Student: The target is a cytosolic protein from Peribacillus: MGFFSSFLKRFDSQVETGDHNPDDRLKTRYYKADLRKVLHEIESVLKKKGAVIGNVSAEHGELSATIKTPVNAFVVASIVTVRPFETALDFTVSTEMKRITGNYNVLADLIHSLYLEIDGKVPVIK

The starting binder is an antibody Fv: VH: QVQLQQSGPELVRPGASVKMSCKASGYTFTLGRLHWVKQRPGQALEWIGMIRTGVGATTLNQKFRGKATLNVDKSSNTAYMQLSSLTSEDSAVYYCARKDQGLHYWGQGTTLTVSS VL: DIQMTQSPASLSASVGETVTITCRASENIFMMLTWYQQKQGKSPQLLVYNRNKLMEGVPSRFSGSGSGTQFSLKINSLQPEDFGGYFCQHNLLKRSTFGGGTKLEVK

Backbone model:
């Protein structure tokens, strides 16, 4: 990725996690729990941060929320059962705020803080 | 440069099964979510499902449960979709697509014709 | 599941005109709406993501707007290459539904 492409990525308004994301803050986390437990804890963590919960679907393994701090952002959690008691958790976070320093790091830090909170409540596999 | 190369056209009889492939290059295959989309001639796009290529976990459109099965072979960077119990309603072009900020990268499509 | 209602199904217009295509979701999808263009016999191409973000290389005459349940794609000053199919899609991370499509025809 060239300098110009790297610079423009900093202003991206959406950040997503993935299994082999080069940014450690954004690597998919796996938990030793069933889907419903992980979903419940995500909802709890988001509510504690003052988020307004939107759609919640255990059937589809999805939860959406709007959060105002540290930035105005739309958060979507994706929860997938890999095998019994092994559950993958992913996030997509987006914002319409424009920042002089860009949005990437603020959104990545938000995701990382959500993972750290959940890690304290649900056993992490990796 | 991301590329998705799909297998060639298939002509099959009703009741058979078919397995089509989508070979990925130009990115780390295990980092993504790969989607499958159906389009009958002159009709809308229809989402079939998604597979997390790193772990093999899938999410299917309820309409395609029992019809479509999604798999991956990580060693060959290839995703597969099997369609079973074929009927004329399954005749369509099938696309694989990689999600980035939407379905950004598309395969060229595999045409399936189910004919008596 | 979330239903996506796209309108109109068919639209005739001349080069230079401005057109608007709409998409309505049965539930709040916030900003998670994507627009695609599909030319006859070709794979779909991503035009707009997150309701109003243009993909690289998409001309500025395209614009997306809306939020919640109501969304629009506007094409100012139509060019010959803009005729074809257009589809909206909601995408709440791993779940997805497409709208029924709009066929944009010359004249």
């Amino acid at each position: 990725m060239g300098f110009f492409s790297s610079f423009l990525k900093r202003f991206d308004s959406q950040v997503e996690t993935g299994d082999h994301n080069p940014d450690d803050r954004l690597k998919t986390r796996y938990y030793k729990a069933d889907l419903r437990k992980v979903l419940h804890e995500i909802e709890s963590v988001l509510k504690k941060k003052g988020a307004v919960i939107g759609n919640v679907s255990a059937e589809h393994g999805e939860l959406s929320a709007t959060i105002k701090t540290p930035v105005n952002a739309f958060v979507v959690a994706s929860i997938v059962t890999v095998r019994p008691f092994e559950t993958a958790l992913d996030f997509t976070v987006s914002t319409e705020m424009k920042r002089i320093t860009g949005n990437y790091n603020v959104l990545a830090d938000l995701i990382h803080s959500l993972y750290l909170e959940i890690d304290g409540k649900v056993p992490v596999i990796k | 440069q991301v590329q998705l190369q799909q297998s060639g056209p298939e002509l099959v009889r009703p009741g058979a099964s078919v397995k089509m492939s989508c070979k990925a290059s130009g990115y780390t295959f295990t980092l993504g979510r790969l989607h499958w989309v159906k389009q009958r001639p002159g009709q809308a796009l229809e989402w079939i499902g998604m597979i997390r290529t790193g772990v093999g976990a899938t999410t299917l459109n309820q309409k395609f449960r029992g019809k479509a099965t999604l798999n991956v072979d990580k060693s060959s960077n290839t995703a597969y979709m099997q369609l079973s119990s074929l009927t004329s309603e399954d005749s369509a072009v099938y696309y694989c697509a990689r999600k980035d900020q939407g379905l950004h990268y598309w395969g060229q499509g595999t045409t399936l014709t189910v004919s008596s | 599941d979330i239903q996506m209602t796209q309108s109109p199904a068919s639209l005739s217009a001349s080069v230079g005109e401005t057109v608007t295509i709409t998409c309505r979701a049965s539930e709040n999808i916030f900003m998670m709406l994507t627009w695609y263009q599909q030319k006859q016999g070709k794979s779909p191409q991503l035009l707009v993501y997150n309701r109003n973000k243009l993909m690289e290389g998409v001309p500025s005459r395209f614009s997306g707007s809306g939020s919640g349940t109501q969304f629009s794609l506007k094409i100012n000053s139509l060019q010959p290459e803009d005729f074809g199919g257009y589809f909206c899609q909601h995408n709440l991370l791993k779940r997805s539904t497409f709208g029924g499509g709009t066929k944009l025809e010359v004249k």

How does it sit?

Tutor: The structures and binding effects here are model predictions, so experiments might disagree. H: and L: mark the binder's heavy and light chains, each numbered sequentially; unprefixed residues belong to the target.

The Fv lies across the target's strands and nearby loops. H:Arg33 forms a salt bridge with Asp90, and H:Arg52 with Asp19 and Asp90. L:Phe30 and L:Met32 rest against Phe74. In CDR-L3, L:Lys94 hydrogen-bonds to the target backbone, and L:Arg95 pairs with Glu62.

Student: How does H:Arg52Leu + L:Lys94Asn look for binding?

Tutor: Very promising: predicted binding improves greatly, and this mutant becomes the working design. In CDR-H2, leucine gives up arginine's salt bridges and finds no lasting contact. L:Asn94 keeps lysine's hydrogen bonds to the backbone of His60 and Ile79 and also bonds to that of Gly61. A short amide may suit this backbone better than a long, charged chain, though either substitution could drive the gain.

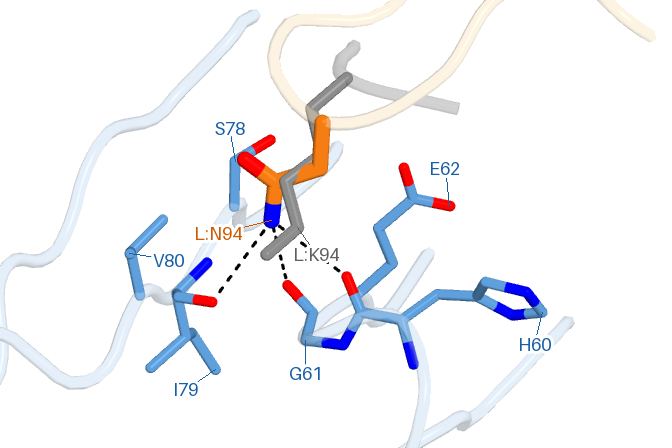
L:Lys94Asn, with the old side chain gray, the new one orange, and target residues including His60, Gly61 and Ile79 blue. Each close-up shows one of several predicted models, with close polar atoms joined by dashes; only those that persist from model to model count as bonds in the text.

Student: Is H:Arg33Lys + L:Phe30Tyr enhancing, neutral or detrimental for affinity?

Tutor: Strongly detrimental in the prediction, so it is dropped. In CDR-H1, lysine only grazes Asp90, losing the salt bridge, while L:Tyr30 keeps phenylalanine's contacts with Thr66 and Phe74. The binder shifts, and L:Asn94 loses its bond to Ile79. Arginine's longer reach and broad charged tip may be what is missing.

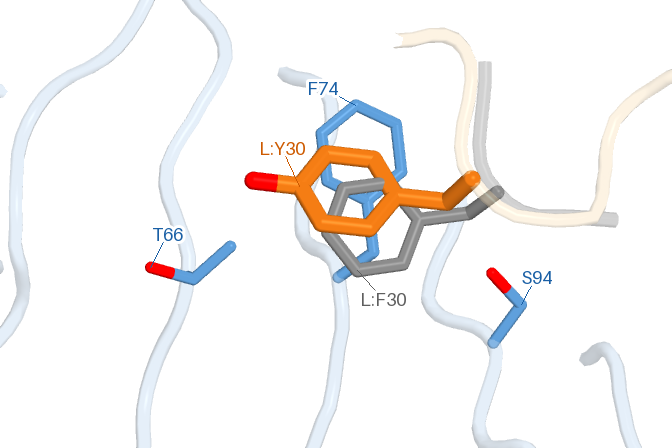
L:Phe30Tyr beside target Thr66, Phe74 and Ser94.

Student: Is H:Arg98Tyr expected to increase affinity?

Tutor: No; little change is expected, and the working design stands. Neither side chain at this CDR-H3 position steadily touches the target, which probably explains it.

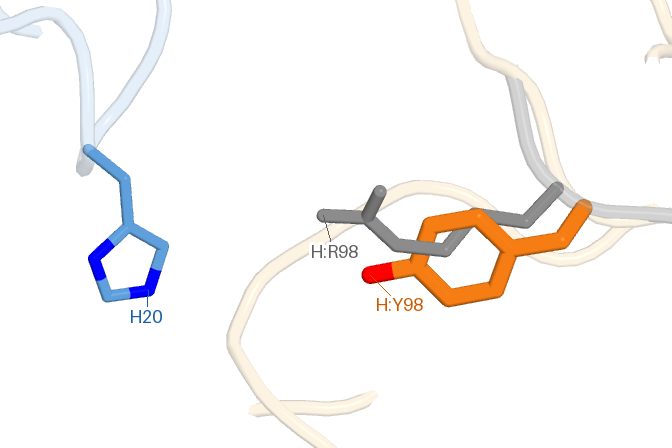
H:Arg98Tyr shown with target His20.

Student: How does H:Ala57Met + L:Arg95His look?

Tutor: Poor; predicted binding deteriorates, and neither is kept. In CDR-H2, methionine presses on Val80, which alanine only brushes. Histidine still meets His60 but loses the Glu62 salt bridge, plausibly because it is shorter and mostly uncharged. The binder also moves, breaking the bridge between H:Arg33 and Asp90.

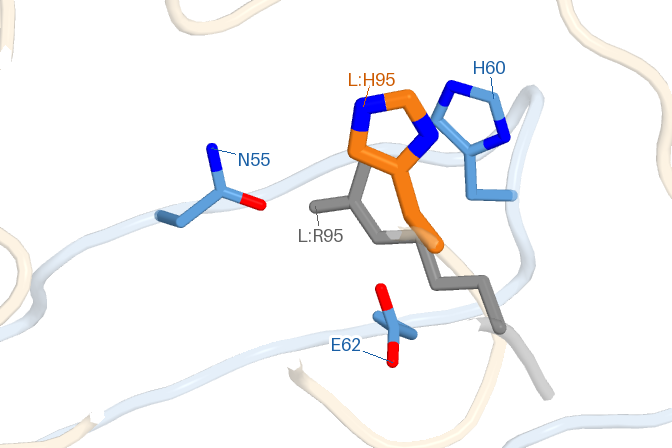
L:Arg95His with target Asn55, His60 and Glu62.

Student: How would you classify L:Met32Phe?

Tutor: Neutral, as modelled, so methionine stays. This CDR-L1 residue trades Phe74 and Val76 for Gln14 and Ser94 while keeping Thr92. The exchanged contacts may roughly balance.

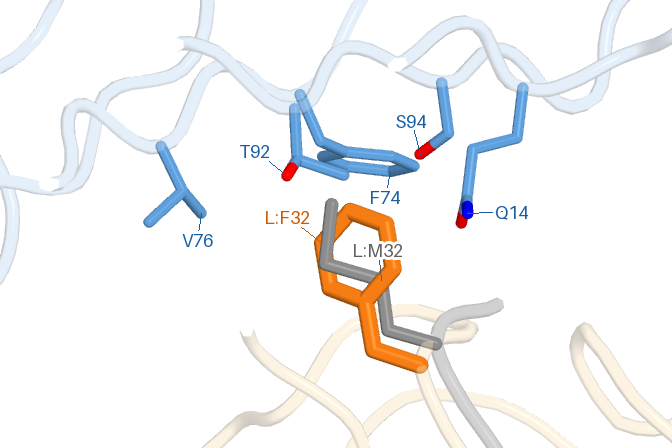
L:Met32Phe among target Gln14, Phe74, Val76, Thr92 and Ser94.

Student: Should H:Leu52Tyr + L:Arg95Phe raise affinity?

Tutor: No; a large decrease is expected, and the mutant is set aside. Tyrosine reaches Asp90, which leucine does not. Phenylalanine lies against His60 and has a backbone hydrogen bond with Glu62, but cannot form arginine's salt bridge. The binder repositions, and H:Lys99 loses its bridge to Glu16. This again suggests that Glu62 favors a positive partner, although L:Arg95 is not changed alone.

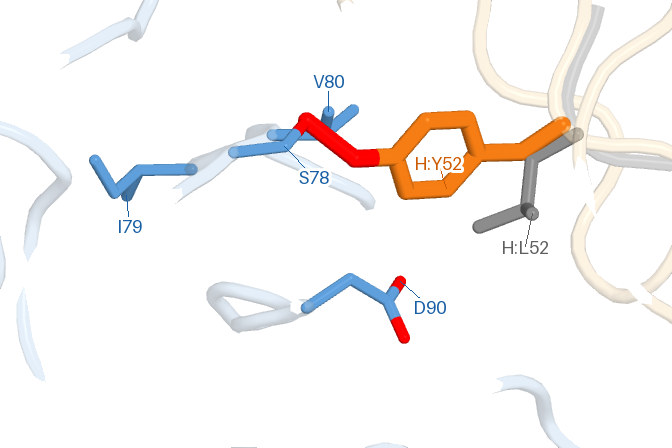
H:Leu52Tyr near target Ser78, Val80 and Asp90, with the old binder laid onto the new pose.

Student: What is the outlook for H:Leu52Glu + L:Met31Tyr?

Tutor: Very poor; computed binding deteriorates sharply, so the working design is unchanged. Beforehand, L:Met31 touches Ser13, Ser94, Thr95 and Glu96. The mutant cannot be placed reliably, leaving no new contacts to interpret. Glutamate might be repelled by Asp19 and Asp90, the original arginine's partners, but that is conjecture.

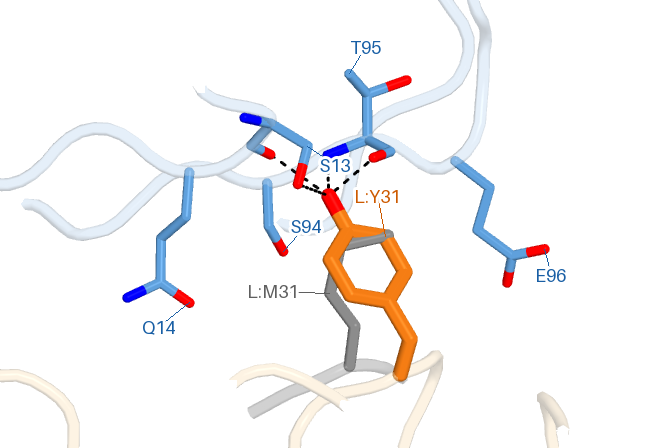
L:Met31Tyr with target Ser13, Ser94, Thr95 and Glu96.

Student: Enhancing, neutral or detrimental: H:Leu31Tyr + L:Arg51Tyr?

Tutor: Predicted to be neutral, and not carried forward. In CDR-H1, tyrosine keeps leucine's contact with His20 but not Asp19. In CDR-L2, tyrosine packs against and hydrogen-bonds to Glu96, which arginine only skims in the working design. L:Leu93 meanwhile leaves Asp90, so gains and losses may cancel.

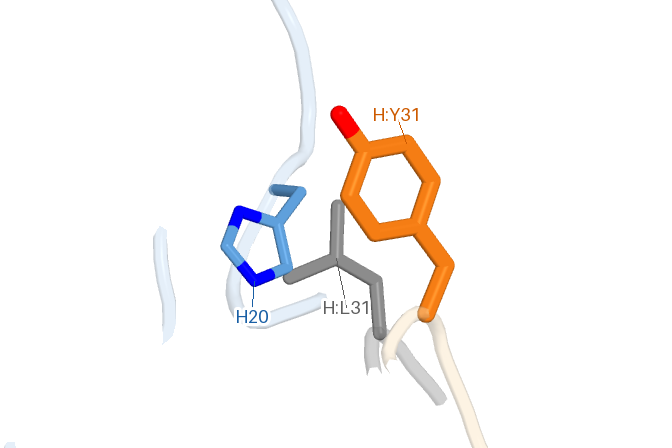
H:Leu31Tyr beside target His20, with the old binder overlaid on the new pose.

Student: Is H:Leu31Asp expected to increase affinity?

Tutor: Yes, an increase is expected, and it joins the working design. Aspartate stays against His20 and lets go of Asp19, while L:Leu92 gains contact with Glu62. Tyrosine makes those same changes without benefit, so contacts alone do not explain the gain. Perhaps a small carboxylate suits the neighboring histidine better.

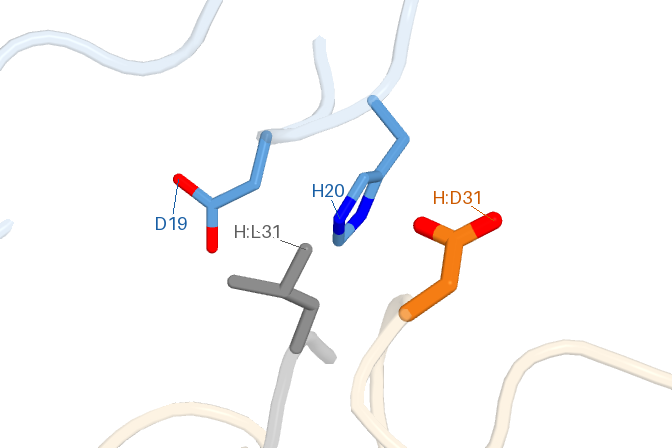
H:Leu31Asp with target Asp19 and His20.

Student: How does L:Asn50Leu + L:Asn94Gly look for binding?

Tutor: Very poor; modelled binding falls steeply, and both asparagines stay. In CDR-L2, leucine replaces a hydrogen bond to Gln14 with packing on Ser94. Glycine makes a backbone hydrogen bond with Glu62 but loses the bonds to His60, Gly61 and Ile79, and may loosen CDR-L3. Either missing amide could contribute.

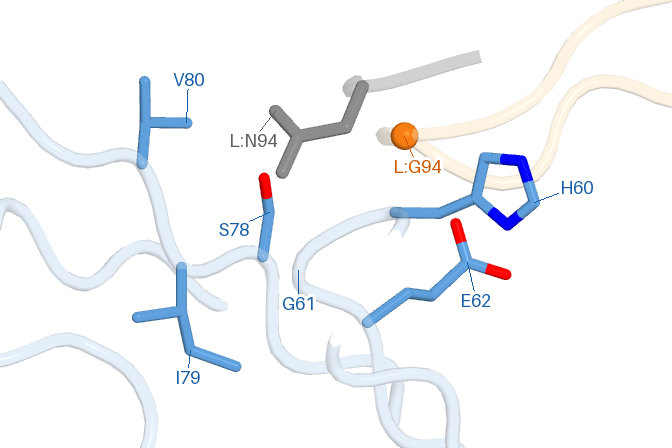
L:Asn94Gly with target His60, Gly61, Glu62 and Ile79.

Student: How would you classify H:Gly54Ser + H:Lys99Arg?

Tutor: Enhancing, by prediction, and both enter the working design. Where glycine has no stable contact, serine hydrogen-bonds from CDR-H2 to Asp19 and Tyr30. In CDR-H3, arginine preserves lysine's salt bridge to Glu16. H:Thr30 also gains a backbone hydrogen bond to His20. The added hydroxyl is a plausible cause, but its effect is not isolated.

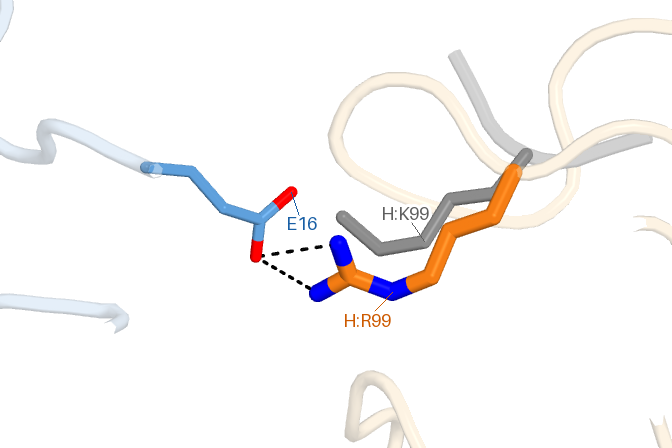
H:Lys99Arg beside target Glu16.

Student: Should L:Met31Ile + L:Leu92Thr raise affinity?

Tutor: Yes, a rise is expected, and this becomes the working design. Isoleucine keeps methionine's contact with Glu96 but releases Ser94 and Thr95. In CDR-L3, threonine retains leucine's packing on Glu62 and Val76 and adds a hydrogen bond to Glu62. Its hydroxyl and methyl groups may suit that mix of charged and nonpolar surface, though the credit belongs to the pair.

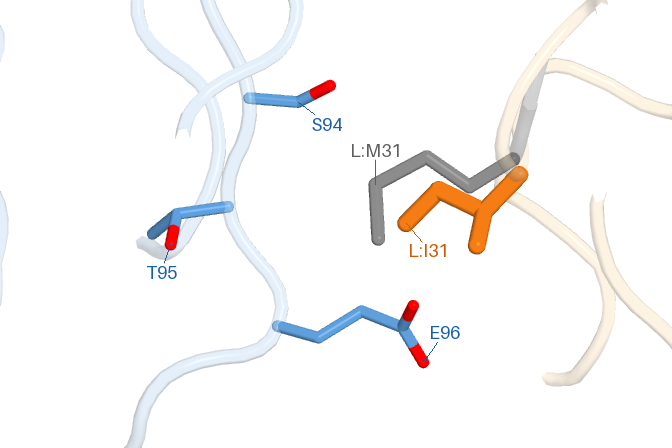
L:Met31Ile with target Ser94, Thr95 and Glu96.

Student: How does H:Gln101Arg + L:Met32Leu look?

Tutor: Unremarkable, with predicted binding about the same, so neither is adopted. In CDR-H3, arginine loses glutamine's hydrogen bond to Gln14. Leucine holds Phe74 but gives up Val76 and Thr92. Those lost contacts seem to matter little.

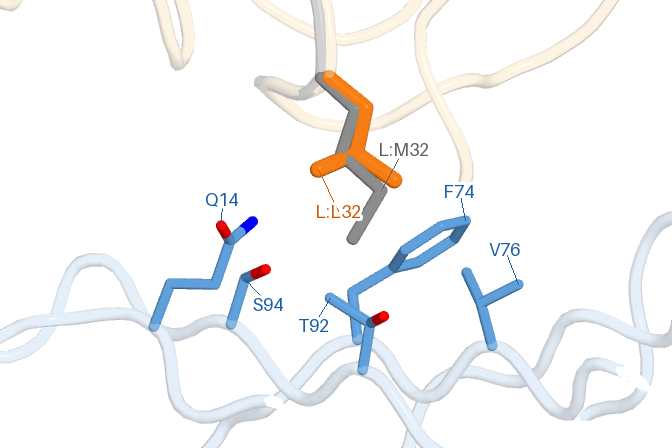
L:Met32Leu near target Phe74, Val76 and Thr92.

Student: Is H:Arg99Leu + L:Phe30Tyr enhancing, neutral or detrimental?

Tutor: Computed as neutral, and the working design stands. Leucine loses the Glu16 salt bridge, and H:Arg65 loses its bridge to Glu59. Tyrosine keeps the ring's packing and adds a hydrogen bond to the Glu96 backbone. Either that compensates or those bridges contribute little. Tolerance of tyrosine here also points toward H:Arg33Lys as the earlier problem, although the backgrounds differ.

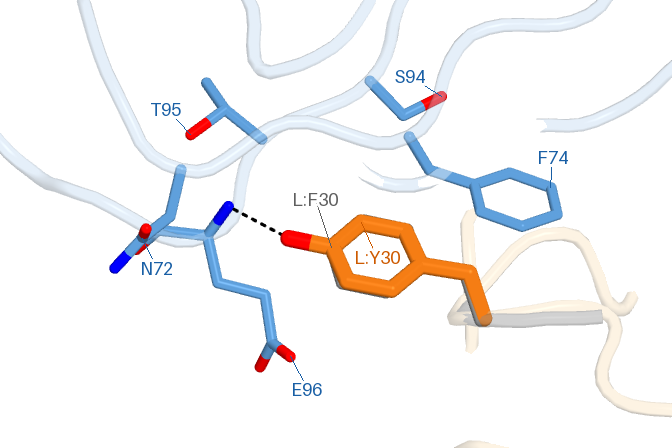
L:Phe30Tyr with target Phe74, Ser94, Thr95 and Glu96.

Student: Which design comes out best?

Tutor: The one carrying H:Leu31Asp + H:Arg52Leu + H:Gly54Ser + H:Lys99Arg + L:Met31Ile + L:Leu92Thr + L:Lys94Asn. It is predicted to bind far better than the start, with a confidently modelled interface.

Its sequence is: VH: QVQLQQSGPELVRPGASVKMSCKASGYTFTDGRLHWVKQRPGQALEWIGMILTSVGATTLNQKFRGKATLNVDKSSNTAYMQLSSLTSEDSAVYYCARRDQGLHYWGQGTTLTVSS VL: DIQMTQSPASLSASVGETVTITCRASENIFIMLTWYQQKQGKSPQLLVYNRNKLMEGVPSRFSGSGSGTQFSLKINSLQPEDFGGYFCQHNTLNRSTFGGGTKLEVK

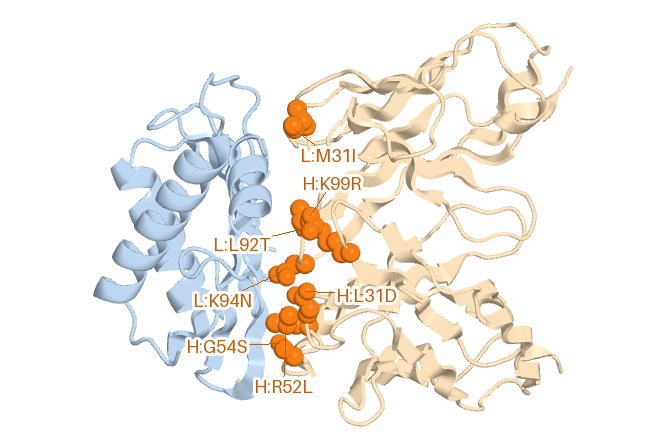
The final complex, with the target pale blue, the binder pale orange, and side chains that differ from the start as orange spheres.

Student: What does this target want from a binder?

Tutor: The predictions favor a polar CDR-L3: an amide at L:Asn94 for the backbone of His60, Gly61 and Ile79, with a hydroxyl at L:Thr92 and a positive charge at L:Arg95 for Glu62. On the heavy chain, they favor H:Arg33 against Asp90, and small polar residues, H:Asp31 and H:Ser54, by His20 and Asp19. Of these, only H:Asp31 is supported by a lone substitution. Nonpolar packing completes the interface, with L:Phe30 and L:Met32 on Phe74 and H:Val55 on Tyr30 and Val82.

Not every salt bridge appears necessary, since mutants with leucine in place of H:Arg52 or H:Arg99 hold up. As far as paired substitutions can show, the predictions argue against shortening H:Arg33, replacing L:Arg95 with a ring, stripping the amides from L:Asn50 and L:Asn94, or putting glutamate or tyrosine in place of H:Leu52.